# Redesigning a minibinder for a bacterial abasic site processing protein

The surface this binder covers on its target, a bacterial abasic site processing protein, is a patch of strands bordered by loops and a short helical stretch. The binder, 92 residues long, lays two helices across it. Every structure here is computed, and every effect on binding is a model's assessment of the interface, not a measurement.

Target sequence: MCGRFTLTQSAEAIAEAFDLDEVPRFVPGYNIAPTQPVPTIRASKTSGREFDYLYWGLIPSWSKDPTIGARMINARAETVTEKPSFRTAFKRRRCLIVADGFYEWQKLGSKKQPYYFQLKDHQIFGFAGLWEHWHSPEGDEIQSCTILTTAANELMRSVHDRMPVILHPQDYDLWLDPTIQANERLHSLLRPYPDAEMHAYPVSTRVNSPQNDSPDCIAPLEQASVD

Starting binder: EEDAEEMVERLEAMRRQIARMARANAGSDSDEVAEQLRRFFSMLVYLVRRLLSRFPNLNSRRARRALRRLRRKVRRLRREVRRYIRRRRRRQ

The two are predicted to dock like this:
Amino acid sequence: MCGRFTLTQSAEAIAEAFDLDEVPRFVPGYNIAPTQPVPTIRASKTSGREFDYLYWGLIPSWSKDPTIGARMINARAETVTEKPSFRTAFKRRRCLIVADGFYEWQKLGSKKQPYYFQLKDHQIFGFAGLWEHWHSPEGDEIQSCTILTTAANELMRSVHDRMPVILHPQDYDLWLDPTIQANERLHSLLRPYPDAEMHAYPVSTRVNSPQNDSPDCIAPLEQASVD
Amino acid sequence: EEDAEEMVERLEAMRRQIARMARANAGSDSDEVAEQLRRFFSMLVYLVRRLLSRFPNLNSRRARRALRRLRRKVRRLRREVRRYIRRRRRRQ
Repeated sequence: MCGRFTLTQSAEAIAEAFDLDEVPRFVPGYNIAPTQPVPTIRASKTSGREFDYLYWGLIPSWSKDPTIGARMINARAETVTEKPSFRTAFKRRRCLIVADGFYEWQKLGSKKQPYYFQLKDHQIFGFAGLWEHWHSPEGDEIQSCTILTTAANELMRSVHDRMPVILHPQDYDLWLDPTIQANERLHSLLRPYPDAEMHAYPVSTRVNSPQNDSPDCIAPLEQASVD
Repeated sequence: EEDAEEMVERLEAMRRQIARMARANAGSDSDEVAEQLRRFFSMLVYLVRRLLSRFPNLNSRRARRALRRLRRKVRRLRREVRRYIRRRRRRQ
């Protein structure tokens, strides 16, 4: 399950990475967890791309209970076109979740060792995501999202058997365009990111508590022990 | 009861994130930022009310105290968000 990530770079870097018309207003995060607002990109109705915050935990539009979203933080690429919670969003409401790294825990017997994964040169990237809008009985709107997952690549496999789908920049327009509903073209994008273009290192178990939101969370464990 | 403590912790994390968003955007008059803050604050209030409606079923004093603390902090956050929105309107 892909449940923790980071976005630590500048707003200007985000605008550049996604060709945004305006520099976004965002809050850096070293330990972004589910069930809170997370940074996203969607196609704009009027021009290009728009940056927004969506609730991480997809709430199906037909749901009577919005708390179900806490269980909908990931969607498996292999079944996304069939699952009732995701199939309509897959056709019509795709997004990018903006990140520059993510965590996964390696099971070591009774212990778990967190690892931090990033693209080479700590590039900003987009997770493939889906979004939904949900209305309460009182008329309040909640917009929510989920991160697509796929089978782990070679780098990830020693840590976990699943990884988030990371899209390449040349695929962003195809993924974001709500008028494209060709399942086969879209699904072909949901592949493991090349392991040769990523790296990972162990980090402190401080990241286990989501309240710890500081640069220490991404510090390499060996660097922390040098002192 | 364990589920309730997790729900309170998640809502507190959401409250903290919204508070950080409000502070980071202090002095901004962006309509988009104001709408984001309003939406997420409304969602937080809605979810807290859902949890409170289950209050008579909570057996844990720890969970009940944590929920009361969260409610106080949500009221404080409401004032911060409202001040942001009022400044934006005056500058129009």

All changes are made in the binder. Each variant is compared with the parent, the best design up to that point.

## p.Ala13Ser + p.Arg20Gln + p.Gln36Met + p.Arg39Ile

What follows when both helices change together? Predicted binding is much weaker. Binder position 20 loses its salt bridge to target Asp213, positions 36 and 39 give up polar bonds to target Asp52, and Ser13 finds no steady partner. The pose shifts, bringing Met36 and Ile39 against target Thr67. The lost polar anchors may be responsible, but no single change can be blamed.

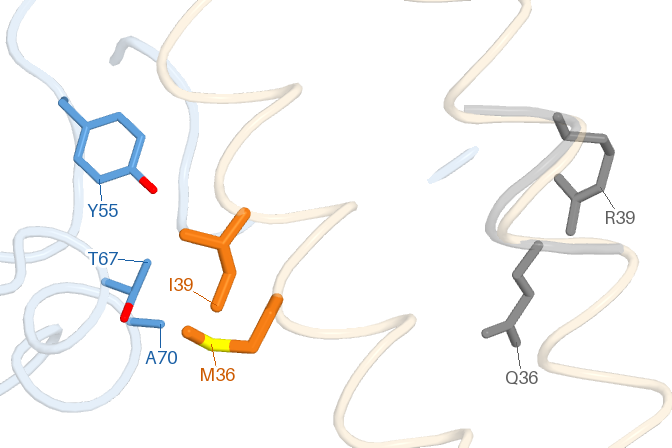
p.Arg39Ile and p.Gln36Met with target Tyr55, Thr67 and Ala70 (blue), the old binder laid onto the new pose, old side chains gray and new ones orange. Only one of the repeated predictions is pictured each time, with dashes for its possible hydrogen bonds; the text follows the consensus of the predictions, so the two can differ.

## p.Val33Ile + p.Gln36Glu + p.Phe40Tyr + p.Tyr46Phe

How do conservative swaps in the second helix fare? They leave predicted binding far weaker, and the model cannot place the binder reliably. In the parent, Phe40 rests on target Pro37 and Tyr53 to Tyr55, and Tyr46 on target Pro66, Trp134 and Ser136. Glu36 could repel target Asp52, its former hydrogen-bond partner, though this remains a guess.

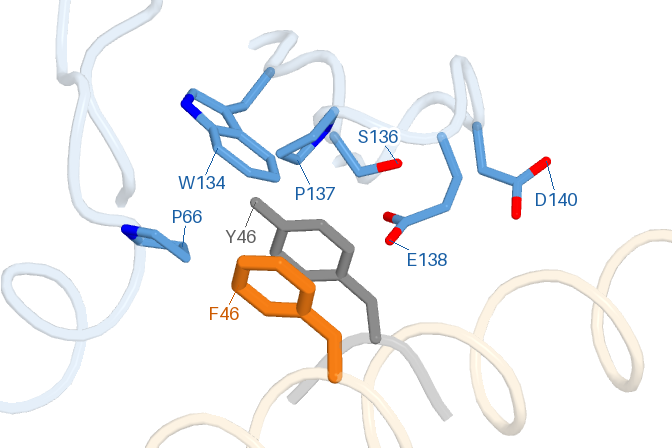
p.Tyr46Phe with target Pro66, Trp134, Ser136 and Asp140.

## p.Leu47Lys

What does lysine do at position 47? Predicted binding weakens sharply, and no dependable pose emerges. The parent's Leu47, in the second helix, lies against target Pro66. A charged group probably suits this nonpolar contact poorly.

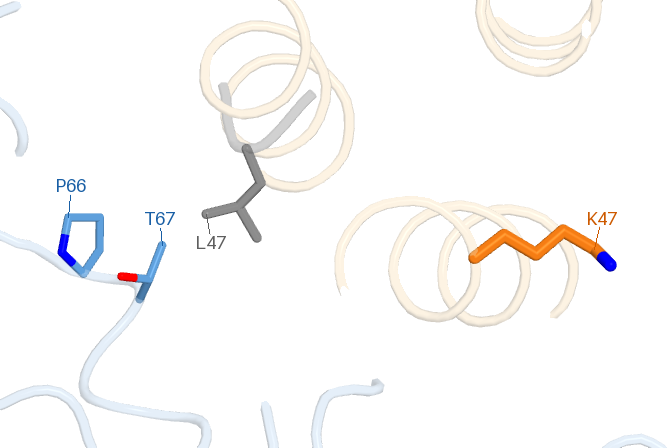
p.Leu47Lys with target Pro66 and Thr67, the variant laid onto the parent's pose.

## p.Glu9Trp + p.Arg20Leu + p.Arg39Tyr + p.Tyr46Leu

What comes of this more hydrophobic set? The result is much weaker predicted binding. Trp9 reaches target Pro210 and Tyr39 bonds to the target backbone, but the salt bridges to target Asp213, Asp52 and Asp65 disappear. Leu46 rests on target Ile142 instead of Pro66, Trp134 and Ser136. The new contacts apparently cannot replace the old.

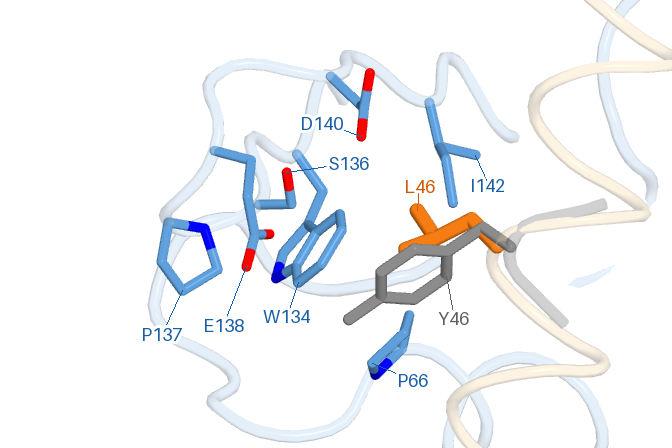
p.Tyr46Leu with target Pro66, Trp134, Ser136 and Ile142.

## p.Arg20Glu + p.Val33Tyr + p.Phe40His + p.Arg50Ala

Where does this combination leave the interface? Binding is predicted to be far weaker. Binder positions 20 and 50 lose their salt bridges to target Asp213 and Asp65, while Tyr33 keeps valine's contact with target Arg25. His40 bonds to the backbone of target Tyr53 but leaves target Leu54 and Tyr55. Lost charge pairing and reduced packing may both contribute.

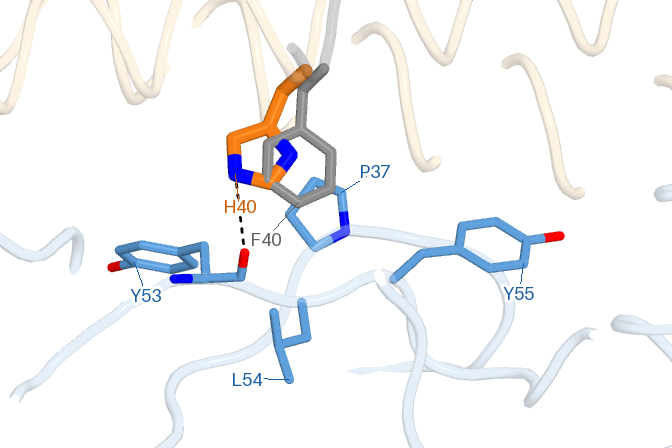
p.Phe40His with target Pro37, Tyr53, Leu54 and Tyr55.

## p.Glu9Thr

What effect does threonine have at position 9? Predicted binding is essentially unchanged, so the starting design remains the parent. Neither side chain at this first-helix position holds a steady contact with the target, which probably explains the indifference.

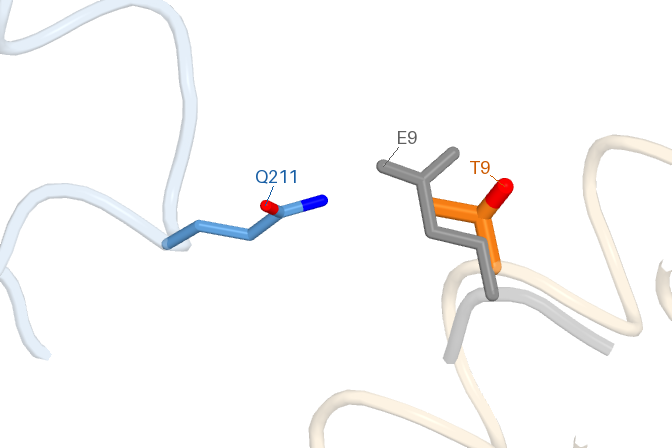
p.Glu9Thr with target Gln211.

## p.Arg16Tyr

What happens with an aromatic ring at position 16? Predicted binding is stronger, and this variant becomes the parent. Arg16, in the first helix, lay against target Gln211, whereas Tyr16 has no lasting partner. Binder Arg20 gains a hydrogen bond to the backbone of target Pro28, and binder Gln17 leaves target Pro37. These contacts do not clearly explain the gain.

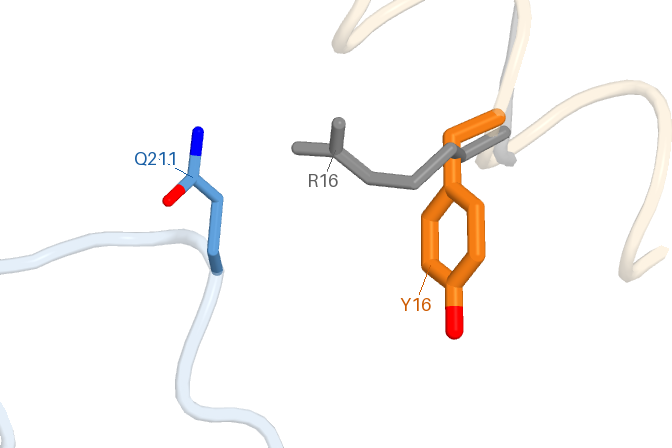
p.Arg16Tyr with target Gln211.

## p.Met21Leu

How does leucine compare with methionine in the first helix? It gives weaker predicted binding. Binder Met21 touches target Pro37 and Tyr53, but Leu21 keeps only Tyr53. The shorter, branched side chain probably lacks the reach to cover both rings.

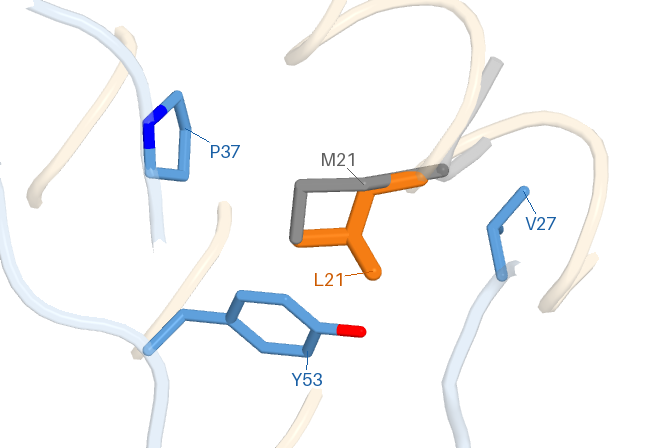
p.Met21Leu with target Val27, Pro37 and Tyr53.

## p.Gln36Met

What does methionine do at position 36 on its own? Predicted binding becomes much weaker. Binder Gln36 hydrogen-bonds to target Asp52, while Met36 lies against target Tyr53 instead. In this parent, nonpolar contact seems a poor exchange for that bond.

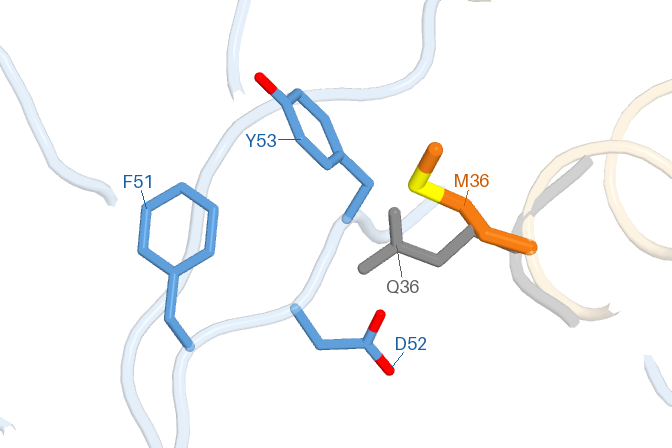
p.Gln36Met with target Phe51, Asp52 and Tyr53.

## p.Ile18Leu + p.Arg50Asp

What results from an isomer swap and a charge reversal? The pair weakens predicted binding. Binder position 18 only grazes target Pro37 either way, while Asp50 puts a negative charge beside target Asp65, where arginine made a salt bridge. Repulsion is the likelier cause, although binder Arg54 takes over the bridge and may cushion the loss.

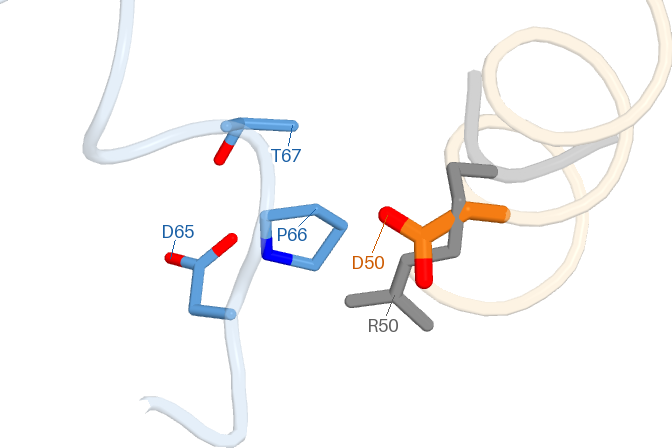
p.Arg50Asp with target Asp65, Pro66 and Thr67.

## p.Arg10Asn + p.Gln17Leu + p.Ser28Asn + p.Phe40Gly

How does the binder respond to this set? Predicted binding is far weaker, with no trustworthy placement on the target. In the parent, Arg10 and the loop residue Ser28 make only glancing contacts, and Gln17 meets target Gln36. Gly40 is the main suspect, since it removes the side chain covering target Pro37 and Tyr53 and tends to destabilize helices.

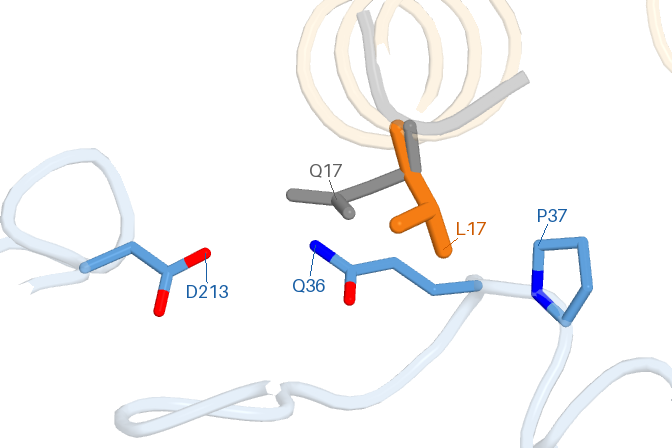
p.Gln17Leu with target Gln36, Pro37 and Asp213.

## p.Arg10Asp + p.Ala13Arg + p.Gln17Phe + p.Val33Thr

What does this reworking, mostly of the first helix, bring? Stronger predicted binding makes it the new parent. Binder Asp10 and Arg13 hydrogen-bond to target Thr35, which Arg10 only brushed, and Arg13 also bonds to the backbone of target Pro34. Phe17 moves from target Gln36 to target Val27, Pro37 and Tyr53, a nonpolar surface suited to a ring. Thr33 skims target Arg25, and binder Phe40 loses target Leu54 and Tyr55. The first helix plausibly drives the gain, but the credit belongs to the group.

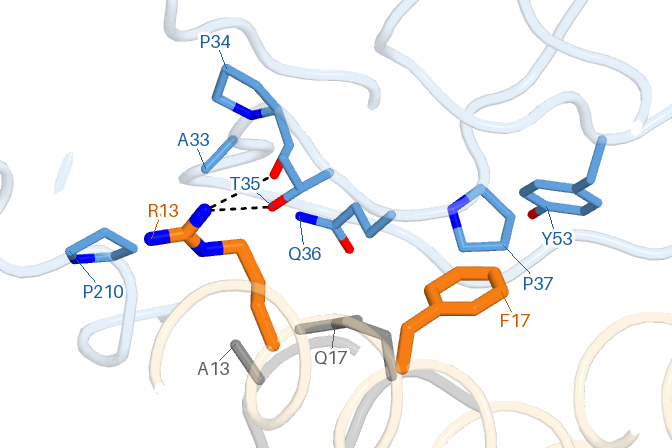
p.Gln17Phe and p.Ala13Arg with target Pro34, Thr35, Gln36, Pro37 and Tyr53.

## p.Arg20Gln + p.Phe40Leu

What is the effect of two smaller side chains? Predicted binding is stronger, and both changes carry forward. Binder Gln20 gives up arginine's bonds to target Asp213 and Pro28, while Leu40 keeps phenylalanine's contacts with target Pro37 and Tyr53. Binder Asp10 and Met14 gain backbone hydrogen bonds with target Gln36. Leucine may fit better now that Phe17 shares its patch, though neither change is isolated. The Asp213 bridge is evidently dispensable here.

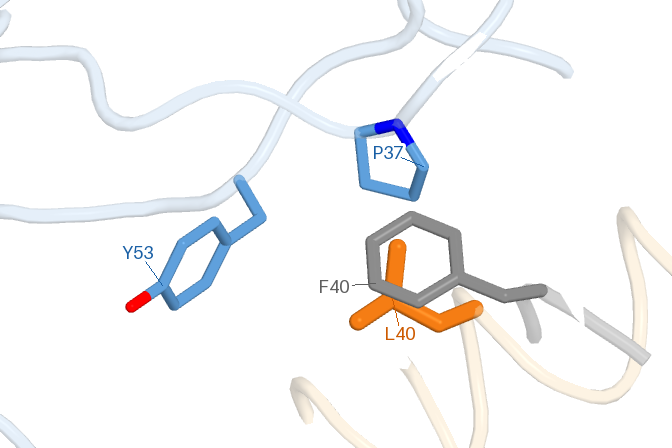
p.Phe40Leu with target Pro37 and Tyr53.

## p.Gln36Met

How does methionine at position 36 behave in this parent? Predicted binding stays about the same, and glutamine is kept. Binder Gln36 now bonds to the backbone of target Phe51 rather than to Asp52, while Met36 touches target Pro24 as well as Tyr53. Broader packing may offset the lost bond, so the cost of this change appears to depend on its surroundings.

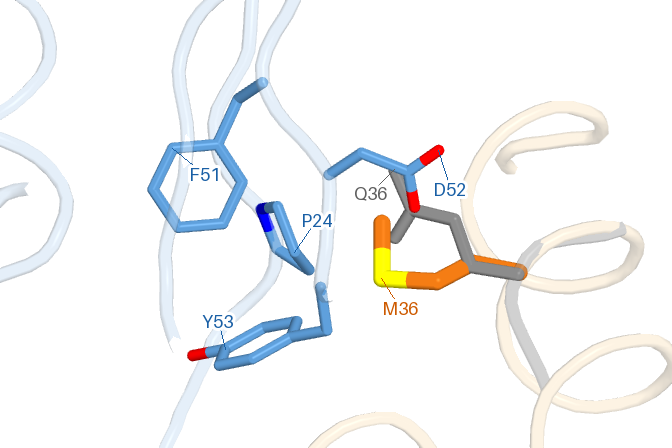
p.Gln36Met with target Pro24, Phe51, Asp52 and Tyr53.

## p.Leu40His

What does histidine do in place of leucine? Predicted binding comes out weaker. Binder His40 still touches target Pro37 and Tyr53 and adds a hydrogen bond to the latter's backbone. The first helix, however, trades its backbone bonds with target Gln36 for contacts with target Thr35 and Ala33. A polar ring probably suits this hydrophobic site less well.

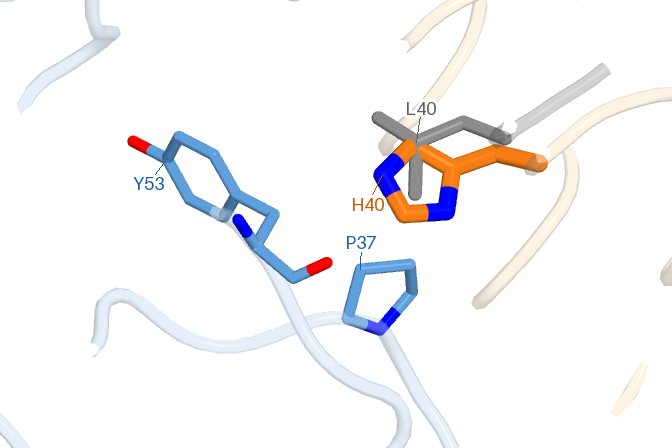
p.Leu40His with target Pro37 and Tyr53.

## p.Glu32Arg

What does a charge reversal do at position 32? It makes no appreciable difference to predicted binding, so the parent stands. Binder Glu32 sits near the like-charged target Glu22, whereas Arg32 forms salt bridges with target Asp21 and Glu50. The contacts look better and do not explain the flat result.

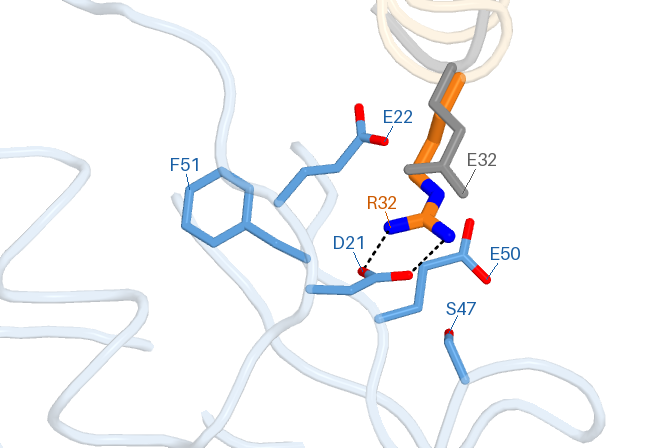
p.Glu32Arg with target Asp21, Glu22 and Glu50.

## The resulting design

The best design carries p.Arg10Asp + p.Ala13Arg + p.Arg16Tyr + p.Gln17Phe + p.Arg20Gln + p.Val33Thr + p.Phe40Leu. Its interface is modelled with confidence, and its predicted binding is far stronger than the starting binder's.

Final sequence: EEDAEEMVEDLERMRYFIAQMARANAGSDSDETAEQLRRLFSMLVYLVRRLLSRFPNLNSRRARRALRRLRRKVRRLRREVRRYIRRRRRRQ

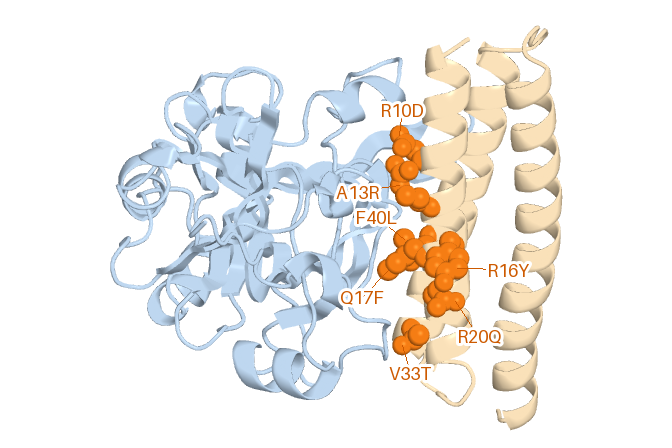
The whole final complex, target pale blue and binder pale orange, with side chains that differ from the start as orange spheres.

## What this target wants from a binder

The predictions favor a hydrophobic cover for target Pro37, Tyr53, Tyr55 and Ile142, supplied by binder Met14, Phe17, Met21, Leu40, Met43 and Leu47. Single changes support methionine's reach at 21 and nonpolar side chains at 40 and 47. Binder Tyr46 extends the cover to target Trp134, though it was never changed alone.

Around this core, the favored design hydrogen-bonds to target Thr35 and Gln36 through its first helix, and pairs binder Arg39, Arg49 and Arg50 with target Asp52, Asp140 and Asp65. Glutamine is the safer choice at binder position 36, and Tyr16 helps for unclear reasons. Positions 9 and 32 tolerate the single changes tried.

The predictions argue against lysine at binder position 47, histidine at 40 and leucine at 21. Less directly, they also argue against glycine at 40 and an acidic residue facing target Asp65.